Designing a minibinder against ThiS

A phenylalanine on a strand of the target offers a binder a flat, nonpolar ring to build around. Nearby lie small alanines, a glycine-rich loop with a second phenylalanine, and a short helical turn carrying an arginine. The target is the thiamine biosynthesis protein ThiS from Aquabacterium, and the binder is a 78-residue miniprotein. All structures and binding effects here are computed, and none is measured in an experiment.

Target sequence: MPASAGGRHPFTRQDHVMSHSDELTIHTDRGPLTLRAGSTLADAVDLVLAGTDRDPASVATAVNGGFVPRDARARHVLADGDAVLCFSPITGG

Starting binder sequence: SLPNVLFIIKDENGNITMIPVPPSRAEAVIRKLKNLSERQKQRIRRAVRKKPEGQNVVVWISKDTVEIEYLPIPKGSQ

In silico complex, binder last:
């Protein structure tokens, strides 16, 4: 059966307001970065390195001072306030 | 030659130091790692020795723990 027709009045605009709790802010060596809730370390690394010549596969990463291996980034869900650092080997400048 | 061994060392105060060295200089760094056992130092030596062609070895050291990862060398470097 079809869903009930509960729409004599649409809910007020408050029902459609997207709260700031659907976003999180992380702290990176390039400053704060706003992400959607549920974003992963892999997502953050892609954004931090966007527009640079640095390859996400070639950097080491840490969250809150703890090492996170490259193959774990896609399942490492970030929390609001996380500190994310990327480390690159330096070759030739 | 390229500094293909990257030591990332977190001290007891939480400060992080990066030491990139060529593989031939890794032993000098390993000998200065006071909080690691000989087993852990040998693990690092083996990882440096076994480093694949075209990759960097990253050695993450936090107090008495060691994590080791191989990463591709970035494009545009040697």
């Amino acid at each position: 059966m079809p869903a009930s027709a509960g729409g004599r009045h649409p809910f007020t605009r408050q029902d459609h307001v997207m709260s700031h709790s659907d976003e999180l802010t992380i702290h990176t060596d390039r400053g704060p970065l706003t992400l959607r809730a549920g974003s992963t370390l892999a997502d953050a690394v892609d954004l931090v390195l966007a527009g640079t010549d640095r390859d996400p596969a070639s950097v080491a990463t840490a969250v809150n001072g703890g090492f996170v291996p490259r193959d774990a980034r896609a399942r490492h869900v970030l929390a609001d306030g996380d500190a994310v650092l990327c480390f690159s080997p330096i070759t030739g400048g | 030659s390229l500094p293909n061994v990257l030591f990332i060392i977190k001290d007891e105060n939480g400060n992080i130091t990066m030491i990139p060295v060529p593989p031939s200089r890794a032993e000098a760094v390993i000998r200065k790692l006071k909080n690691l056992s000989e087993r852990q130092k040998q693990r690092i030596r083996r990882a440096v020795r076994k480093k694949p062609e075209g990759q960097n070895v990253v050695v993450w050291i936090s107090k008495d723990t060691v994590e080791i990862e191989y990463l591709p060398i970035p494009k545009g470097s040697q």

The starting binder lays a four-stranded sheet against the target's Phe87 and Phe67. Every mutation is in the binder, and each trial is compared with the parent, the best design up to that point.

Trial 1 changes isoleucine 8 to methionine on the first strand, where Ile8 rests against the target's Phe87. The variant ranks far lower, and no reliable complex is predicted. Methionine is also nonpolar, but it is longer and more flexible, so the branched shape of isoleucine probably matters for supporting the strand and fitting the ring.

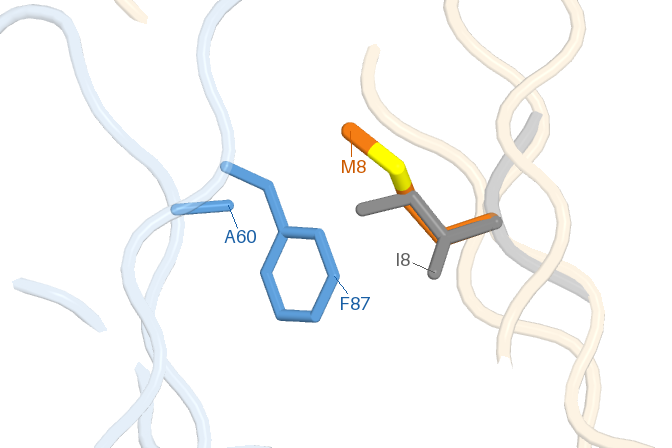
Isoleucine 8 to methionine near the target's Ala60 and Phe87, with the old side chain gray, the new one orange and target residues blue. Throughout, dashed lines are the polar contacts of just the one model drawn; the text goes by what most predictions agree on, which may be fewer bonds.

Trial 2 changes asparagine 56 to tyrosine on the third strand. Asn56 touches the target's Pro89. Predicted affinity rises, and this variant becomes the parent. Tyr56 keeps that contact, lies against the target's Ser58 and hydrogen bonds to its backbone. The binder's Leu6 also gains the target's Ser88, while its Leu71 loses Ser58. Tyrosine likely suits this spot because its ring can cover proline while its hydroxyl reaches a polar backbone.

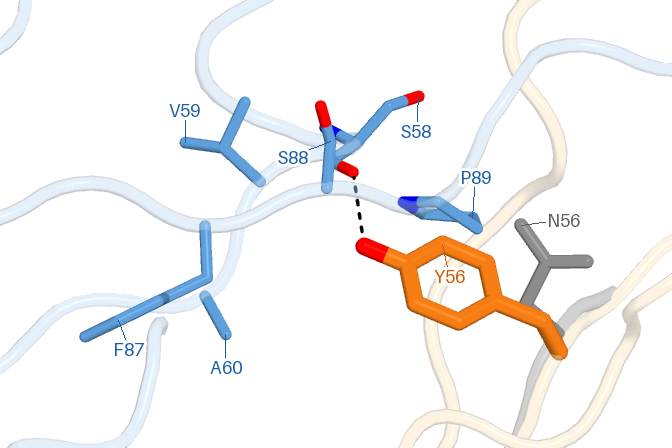
Asparagine 56 to tyrosine, with the target's Ser58, Phe87 and Pro89.

Trial 3 changes glutamate 69 to aspartate on the fourth strand. Glu69 lies across the target's Phe67 and Pro69 and hydrogen bonds to the backbone of its Arg70. The result is a much poorer predicted binder, with no dependable placement on the target. Aspartate keeps the charge but is one carbon shorter, which suggests that reach matters.

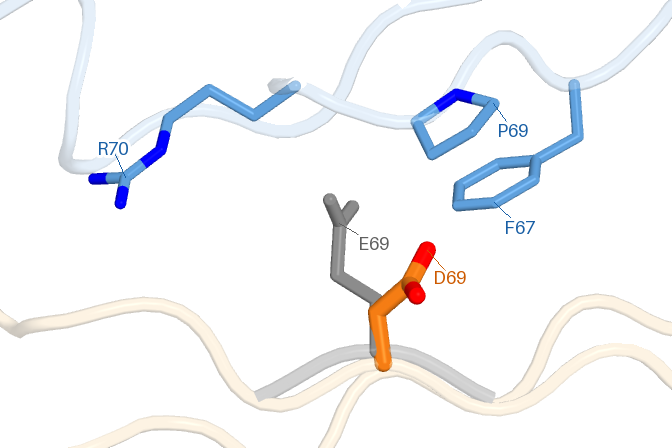
Glutamate 69 to aspartate beside the target's Phe67, Pro69 and Arg70.

Trial 4 changes glutamate 67 to aspartate, also on the fourth strand, where Glu67 touches the target's Phe67. The ranking is essentially unchanged, and the parent stays. Asp67 still meets the ring. With no hydrogen bond to the target to preserve, this position can apparently afford the shortening.

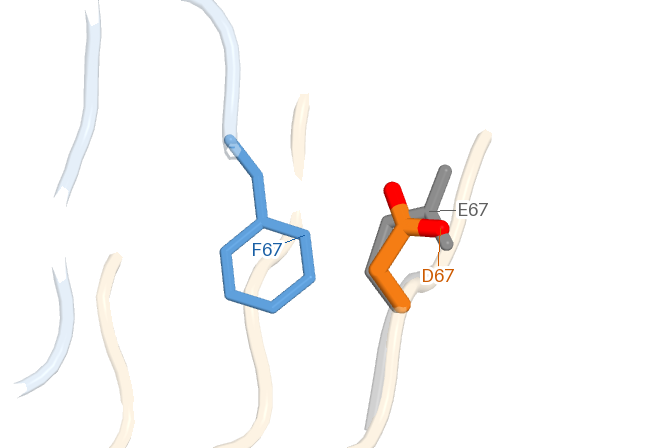
Glutamate 67 to aspartate next to the target's Phe67.

Trial 5 changes lysine 63 to glycine in the loop between the third and fourth strands. Lys63 has no lasting contact with the target. The variant ranks higher and takes over as parent. Gly63 has none either, so contacts do not explain the gain. Glycine may ease the turn by allowing backbone angles that other residues resist.

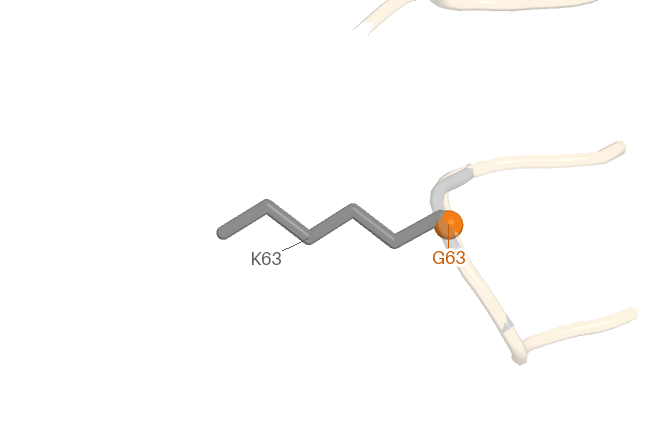
Lysine 63 to glycine, with no target residue close enough to draw.

Trial 6 changes aspartate 64 to glycine, at the next loop position, also clear of the target. Predicted affinity holds about level, and the mutation is not kept. Gly64 forms no steady contact, and extra freedom in this loop seems to add nothing.

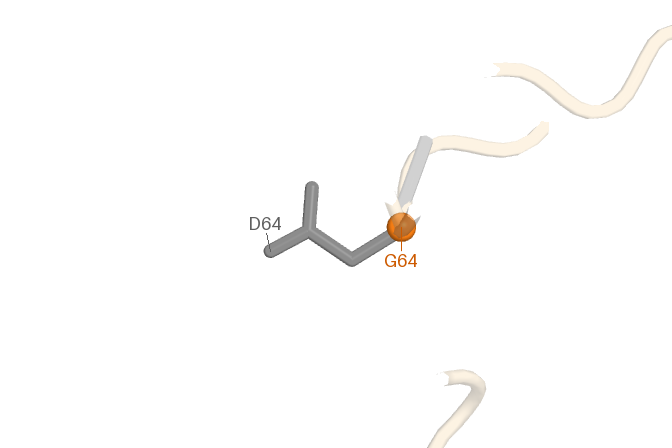
Aspartate 64 to glycine, with no target residue in drawing range.

Trial 7 changes glutamate 69 to lysine, replacing the side chain that spans the target's Phe67 and Pro69 to reach the Arg70 backbone. Predicted affinity falls sharply, and the binder finds no convincing pose. Lysine is long enough, but it cannot accept a hydrogen bond from a backbone amide, and the target's arginine may repel its positive charge.

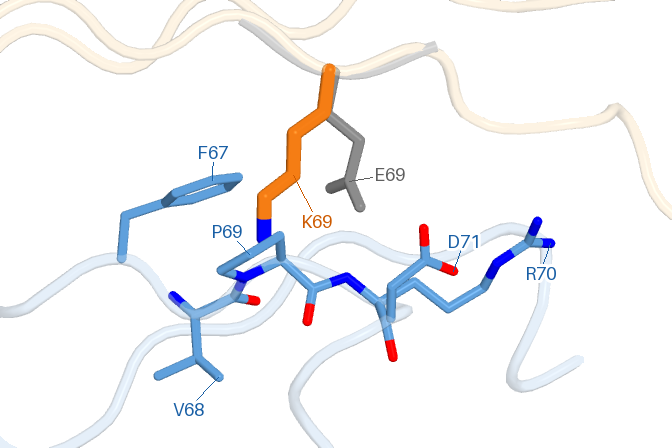
Glutamate 69 to lysine near the target's Phe67, Arg70 and Asp71.

Trial 8 combines leucine 6 to alanine, proline 72 to lysine and proline 74 to isoleucine. On the first strand, Leu6 covers the target's Phe87, Ser88 and Pro89. Pro72 makes a backbone hydrogen bond to the target's Ser58, and Pro74, in the tail, touches its Ser58 and Pro89. This design ranks far lower and gives no trustworthy complex. Lost nonpolar bulk or a looser backbone could be responsible, but the effects cannot be separated.

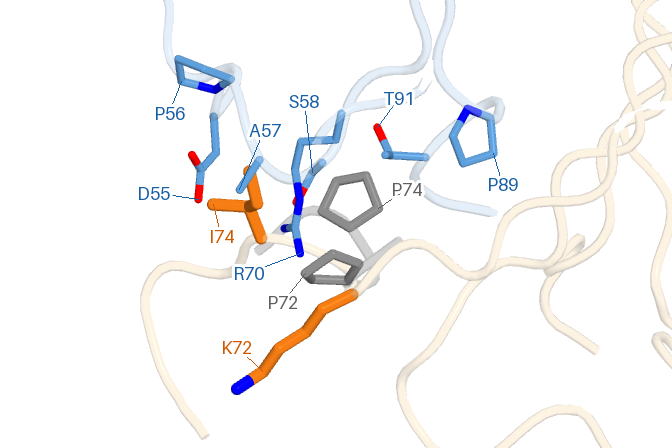
Proline 74 to isoleucine and proline 72 to lysine, with the target's Ala57, Ser58 and Pro89.

Trial 9 makes lysine 10 to arginine, glutamate 69 to histidine and isoleucine 73 to leucine. Lys10 hydrogen bonds to the backbone of the target's Gly65, Glu69 does so at its Arg70, and Ile73 only grazes its Ser58. The combination is a far poorer predicted binder. Arg10 still touches the target's Gly65, His69 its Phe67 and Pro69, and Leu73 brushes its Ser58, but both hydrogen bonds are gone. Their loss is a plausible cause, although neighboring contacts shift too and no mutation is isolated.

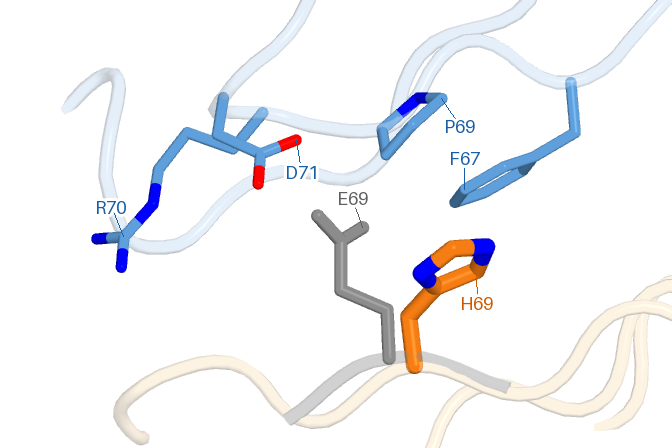
Glutamate 69 to histidine, with the target's Phe67, Pro69 and Arg70.

Trial 10 brings together proline 3 to alanine, glutamate 69 to tyrosine and proline 72 to glutamate. Pro3 lightly brushes the target's Pro89 and Ile90, while Glu69 and Pro72 bond to the target backbone at Arg70 and Ser58. Predicted affinity falls steeply, and the binder's placement is uncertain. Given trials 3 and 7, losing Glu69 could be enough, though the other mutations may contribute.

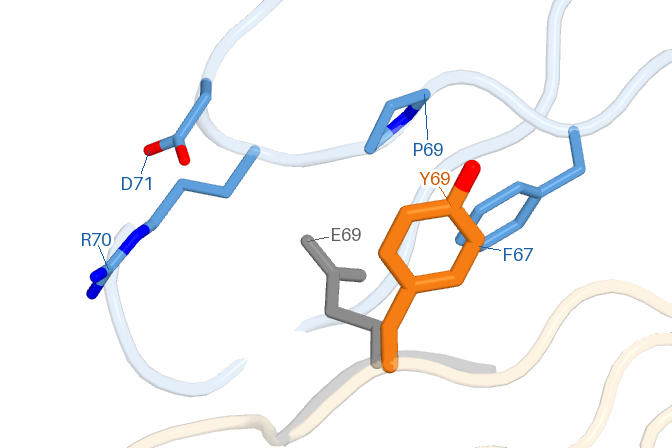
Glutamate 69 to tyrosine beside the target's Phe67, Pro69 and Arg70.

Trial 11 changes glutamate 69 to asparagine on its own, again at the contact with the target's Phe67, Pro69 and Arg70. It ranks far below the parent, without a credible pose. Asparagine can accept a hydrogen bond, but it is short and neutral. The single substitutions together suggest a need for both length and a suitable acceptor, probably a charged one.

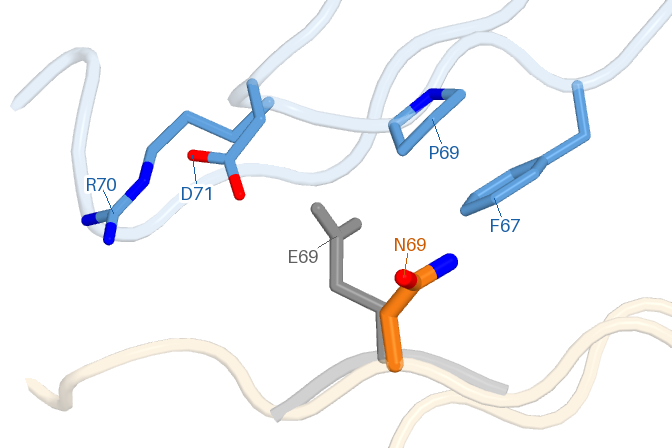
Glutamate 69 to asparagine near the target's Phe67, Pro69 and Arg70.

Trial 12 combines methionine 18 to proline, proline 23 to valine and serine 77 to glutamine. Met18, on the second strand, touches the target's Phe87. Neither Pro23 in the first helix nor Ser77 in the tail keeps steady contact with the target. This is a better predicted binder, and all three mutations pass into the new parent. Pro18 stays against the ring, Val23 remains out of contact, and Gln77 reaches the target's Ile90, which the binder's Pro20 loses. The longer glutamine may help, as may changes within the fold, but none can take the credit alone.

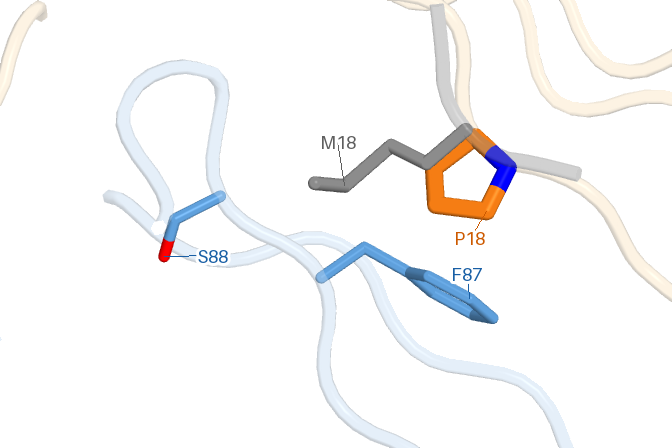
Methionine 18 to proline, with the target's Phe87 and Ser88.

Trial 13 changes proline 18 to valine, where Pro18 meets the target's Phe87. The two designs rank about equally, so proline stays. Val18 makes the same contact, suggesting that a compact nonpolar side chain is sufficient here.

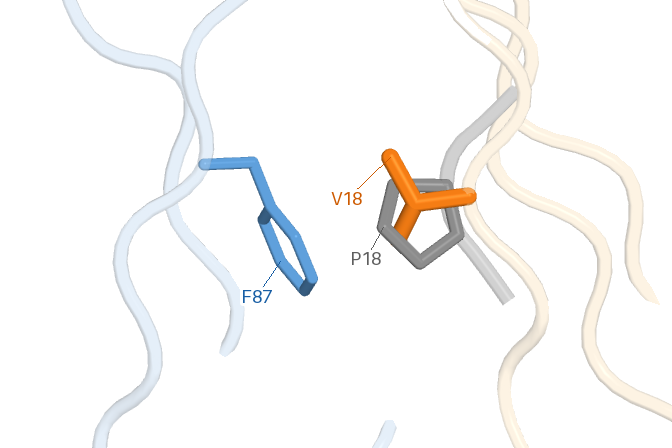
Proline 18 to valine against the target's Phe87.

Trial 14 changes leucine 6 to valine, at the residue covering the target's Phe87, Ser88 and Pro89. Predicted affinity falls by a wide margin. Val6 retains only Pro89, and the binder's Pro20 and Trp60 lose the target's Pro89 and Gly65, respectively. Valine is probably too short to fill the space up to the phenylalanine ring.

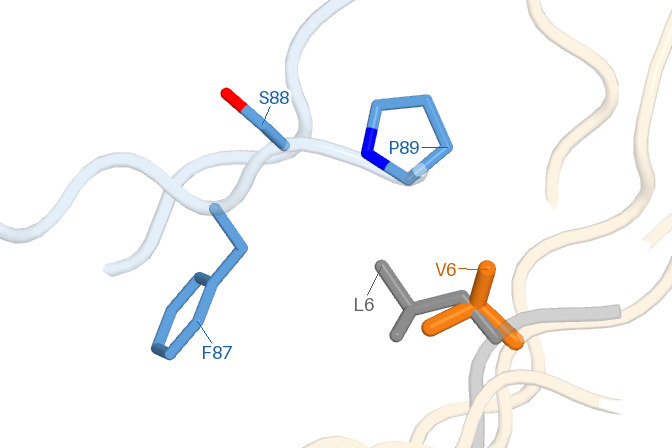
Leucine 6 to valine, with the target's Phe87, Ser88 and Pro89.

Trial 15 changes tryptophan 60 to leucine on the third strand. Trp60 spreads over the target's Ala62, Gly65, Gly66, Phe67 and Phe87. The variant is a much poorer predicted binder. Leu60 touches only the target's Phe67, and the binder's Lys10 loses its hydrogen bond to the target's Gly65. Small target residues leave a broad surface between the phenylalanines, which the indole ring likely covers in a way leucine cannot.

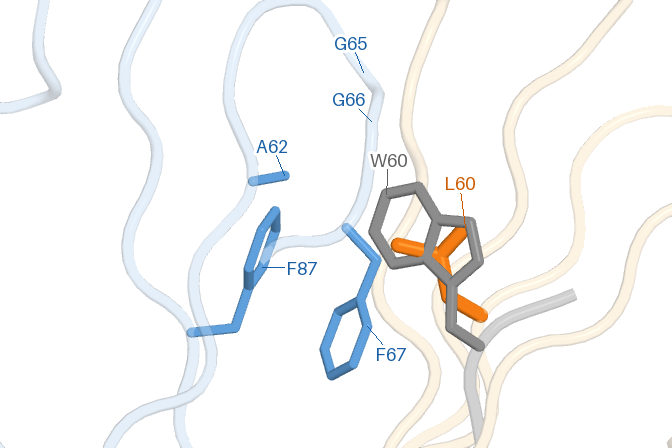
Tryptophan 60 to leucine among the target's Ala62, Gly65, Phe67 and Phe87.

Trial 16 changes leucine 71 to phenylalanine on the fourth strand, where Leu71 sits against the target's Val59, Ala60 and Arg70. Predicted affinity hardly moves, and the parent is retained. Phe71 keeps these contacts and adds the target's Ser58. The target's Arg70 also gains a salt bridge with the binder's Glu69 and a hydrogen bond with the backbone of its Tyr70, while the binder's Pro18 leaves the target's Phe87. These changes may offset one another; added contacts do not guarantee a higher rank.

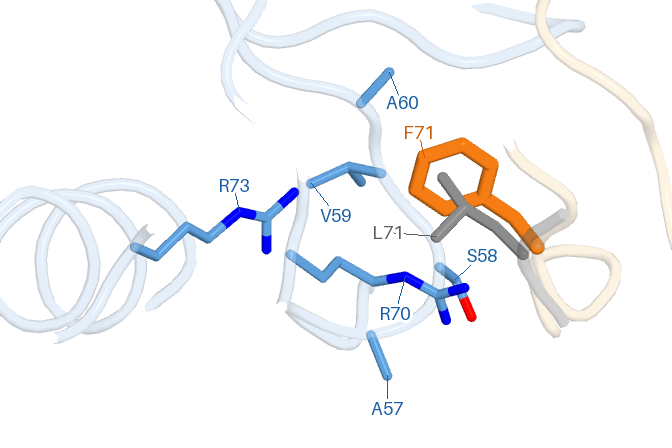
Leucine 71 to phenylalanine, with the target's Ser58, Val59, Ala60 and Arg70.

Trial 17 makes leucine 6 to lysine, glutamate 69 to arginine and proline 72 to glutamate. Leu6 covers the target's Phe87 to Pro89, and the other two bond to the target backbone at Arg70 and Ser58. The design ranks far lower, with no well-defined complex. A charge on a nonpolar patch and an arginine facing another arginine are both plausible liabilities, though their shares are unknown.

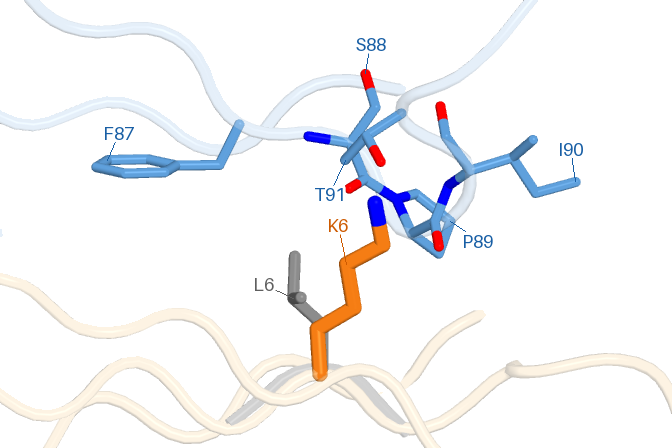
Leucine 6 to lysine near the target's Phe87, Pro89 and Ile90.

Trial 18 combines tyrosine 56 to aspartate, glutamate 69 to arginine and leucine 71 to isoleucine. Tyr56 bridges the target's Ser58 and Pro89, Glu69 bonds to its Arg70 backbone, and Leu71 touches its Val59, Ala60 and Arg70. Predicted affinity falls heavily, and no pose can be trusted. Removing both the tyrosine ring and the glutamate could account for this, so little is learned about isoleucine.

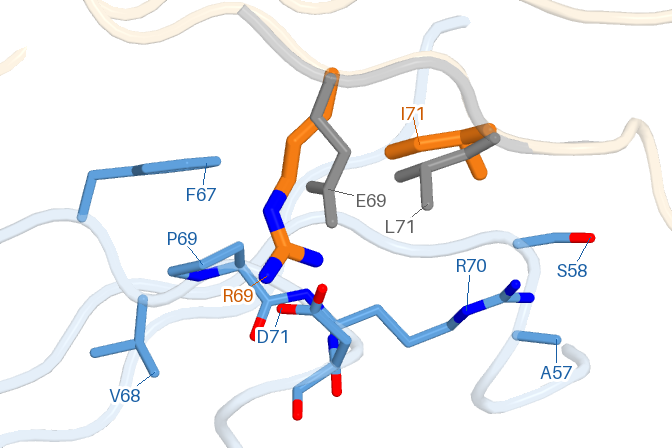
Glutamate 69 to arginine and leucine 71 to isoleucine, with the target's Ser58, Phe67 and Arg70.

Trial 19 makes tryptophan 60 to phenylalanine, glutamate 69 to lysine and leucine 71 to methionine. In the parent, these residues cover the target from Val59 to Arg70, with Trp60 also reaching its Phe87. The outcome is a far poorer predicted binder, docked in a different pose. Phe60 touches the target's Ala60 and Phe87, and Met71 its Ala83 and Leu85. Lys69 forms a salt bridge with the target's Asp29 and a hydrogen bond to its Cys86 backbone. These new partners apparently cannot make up for the original arrangement.

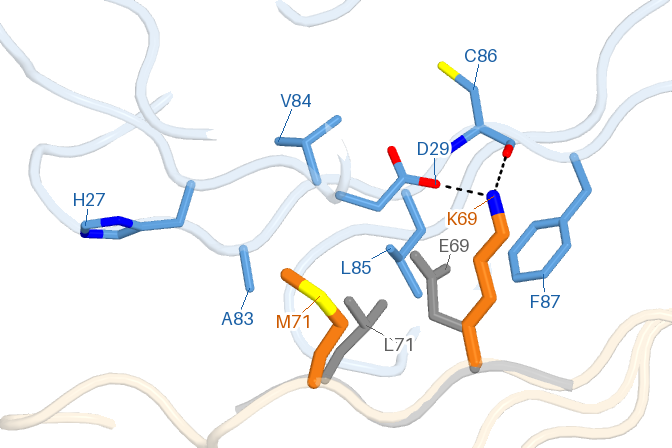
Leucine 71 to methionine and glutamate 69 to lysine, with the target's Asp29, Leu85 and Phe87.

The best design overall comes from trial 12. It carries asparagine 56 to tyrosine, lysine 63 to glycine, methionine 18 to proline, proline 23 to valine and serine 77 to glutamine. It ranks far higher than the starting binder, and its interface is predicted with confidence.

Final binder sequence: SLPNVLFIIKDENGNITPIPVPVSRAEAVIRKLKNLSERQKQRIRRAVRKKPEGQYVVVWISGDTVEIEYLPIPKGQQ

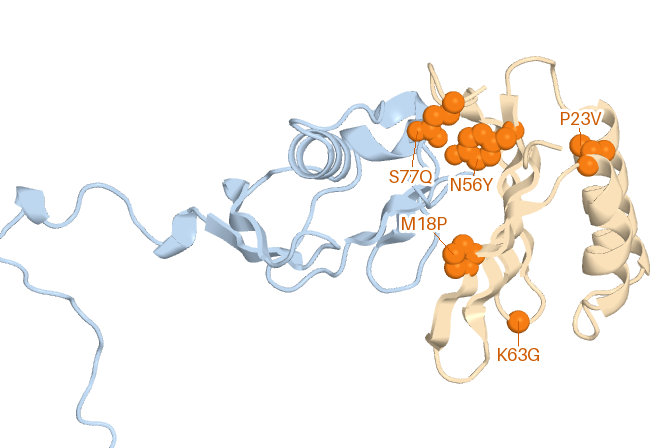
The whole final complex, with the target pale blue, the binder pale orange and side chains that differ from the start as orange spheres.

The predictions favor a binder that surrounds the target's Phe87 with well-fitted nonpolar side chains: leucine at binder position 6, isoleucine at 8 and the broad tryptophan ring at 60. They favor tyrosine at 56 to span the target's Ser58 and Pro89, and glutamate at 69 to reach its Arg70 backbone. The hydrogen bonds from the binder's Lys10 and Pro72 persist in the best design, although neither residue is tested alone. Glycine is favored at binder position 63, away from the target, and there is latitude for proline or valine at 18, either acid at 67, and leucine or phenylalanine at 71. The changes predicted to be costly are shrinking the binder's Leu6 or Trp60, replacing its Ile8 with flexible methionine, and shortening its Glu69 or reversing that residue's charge.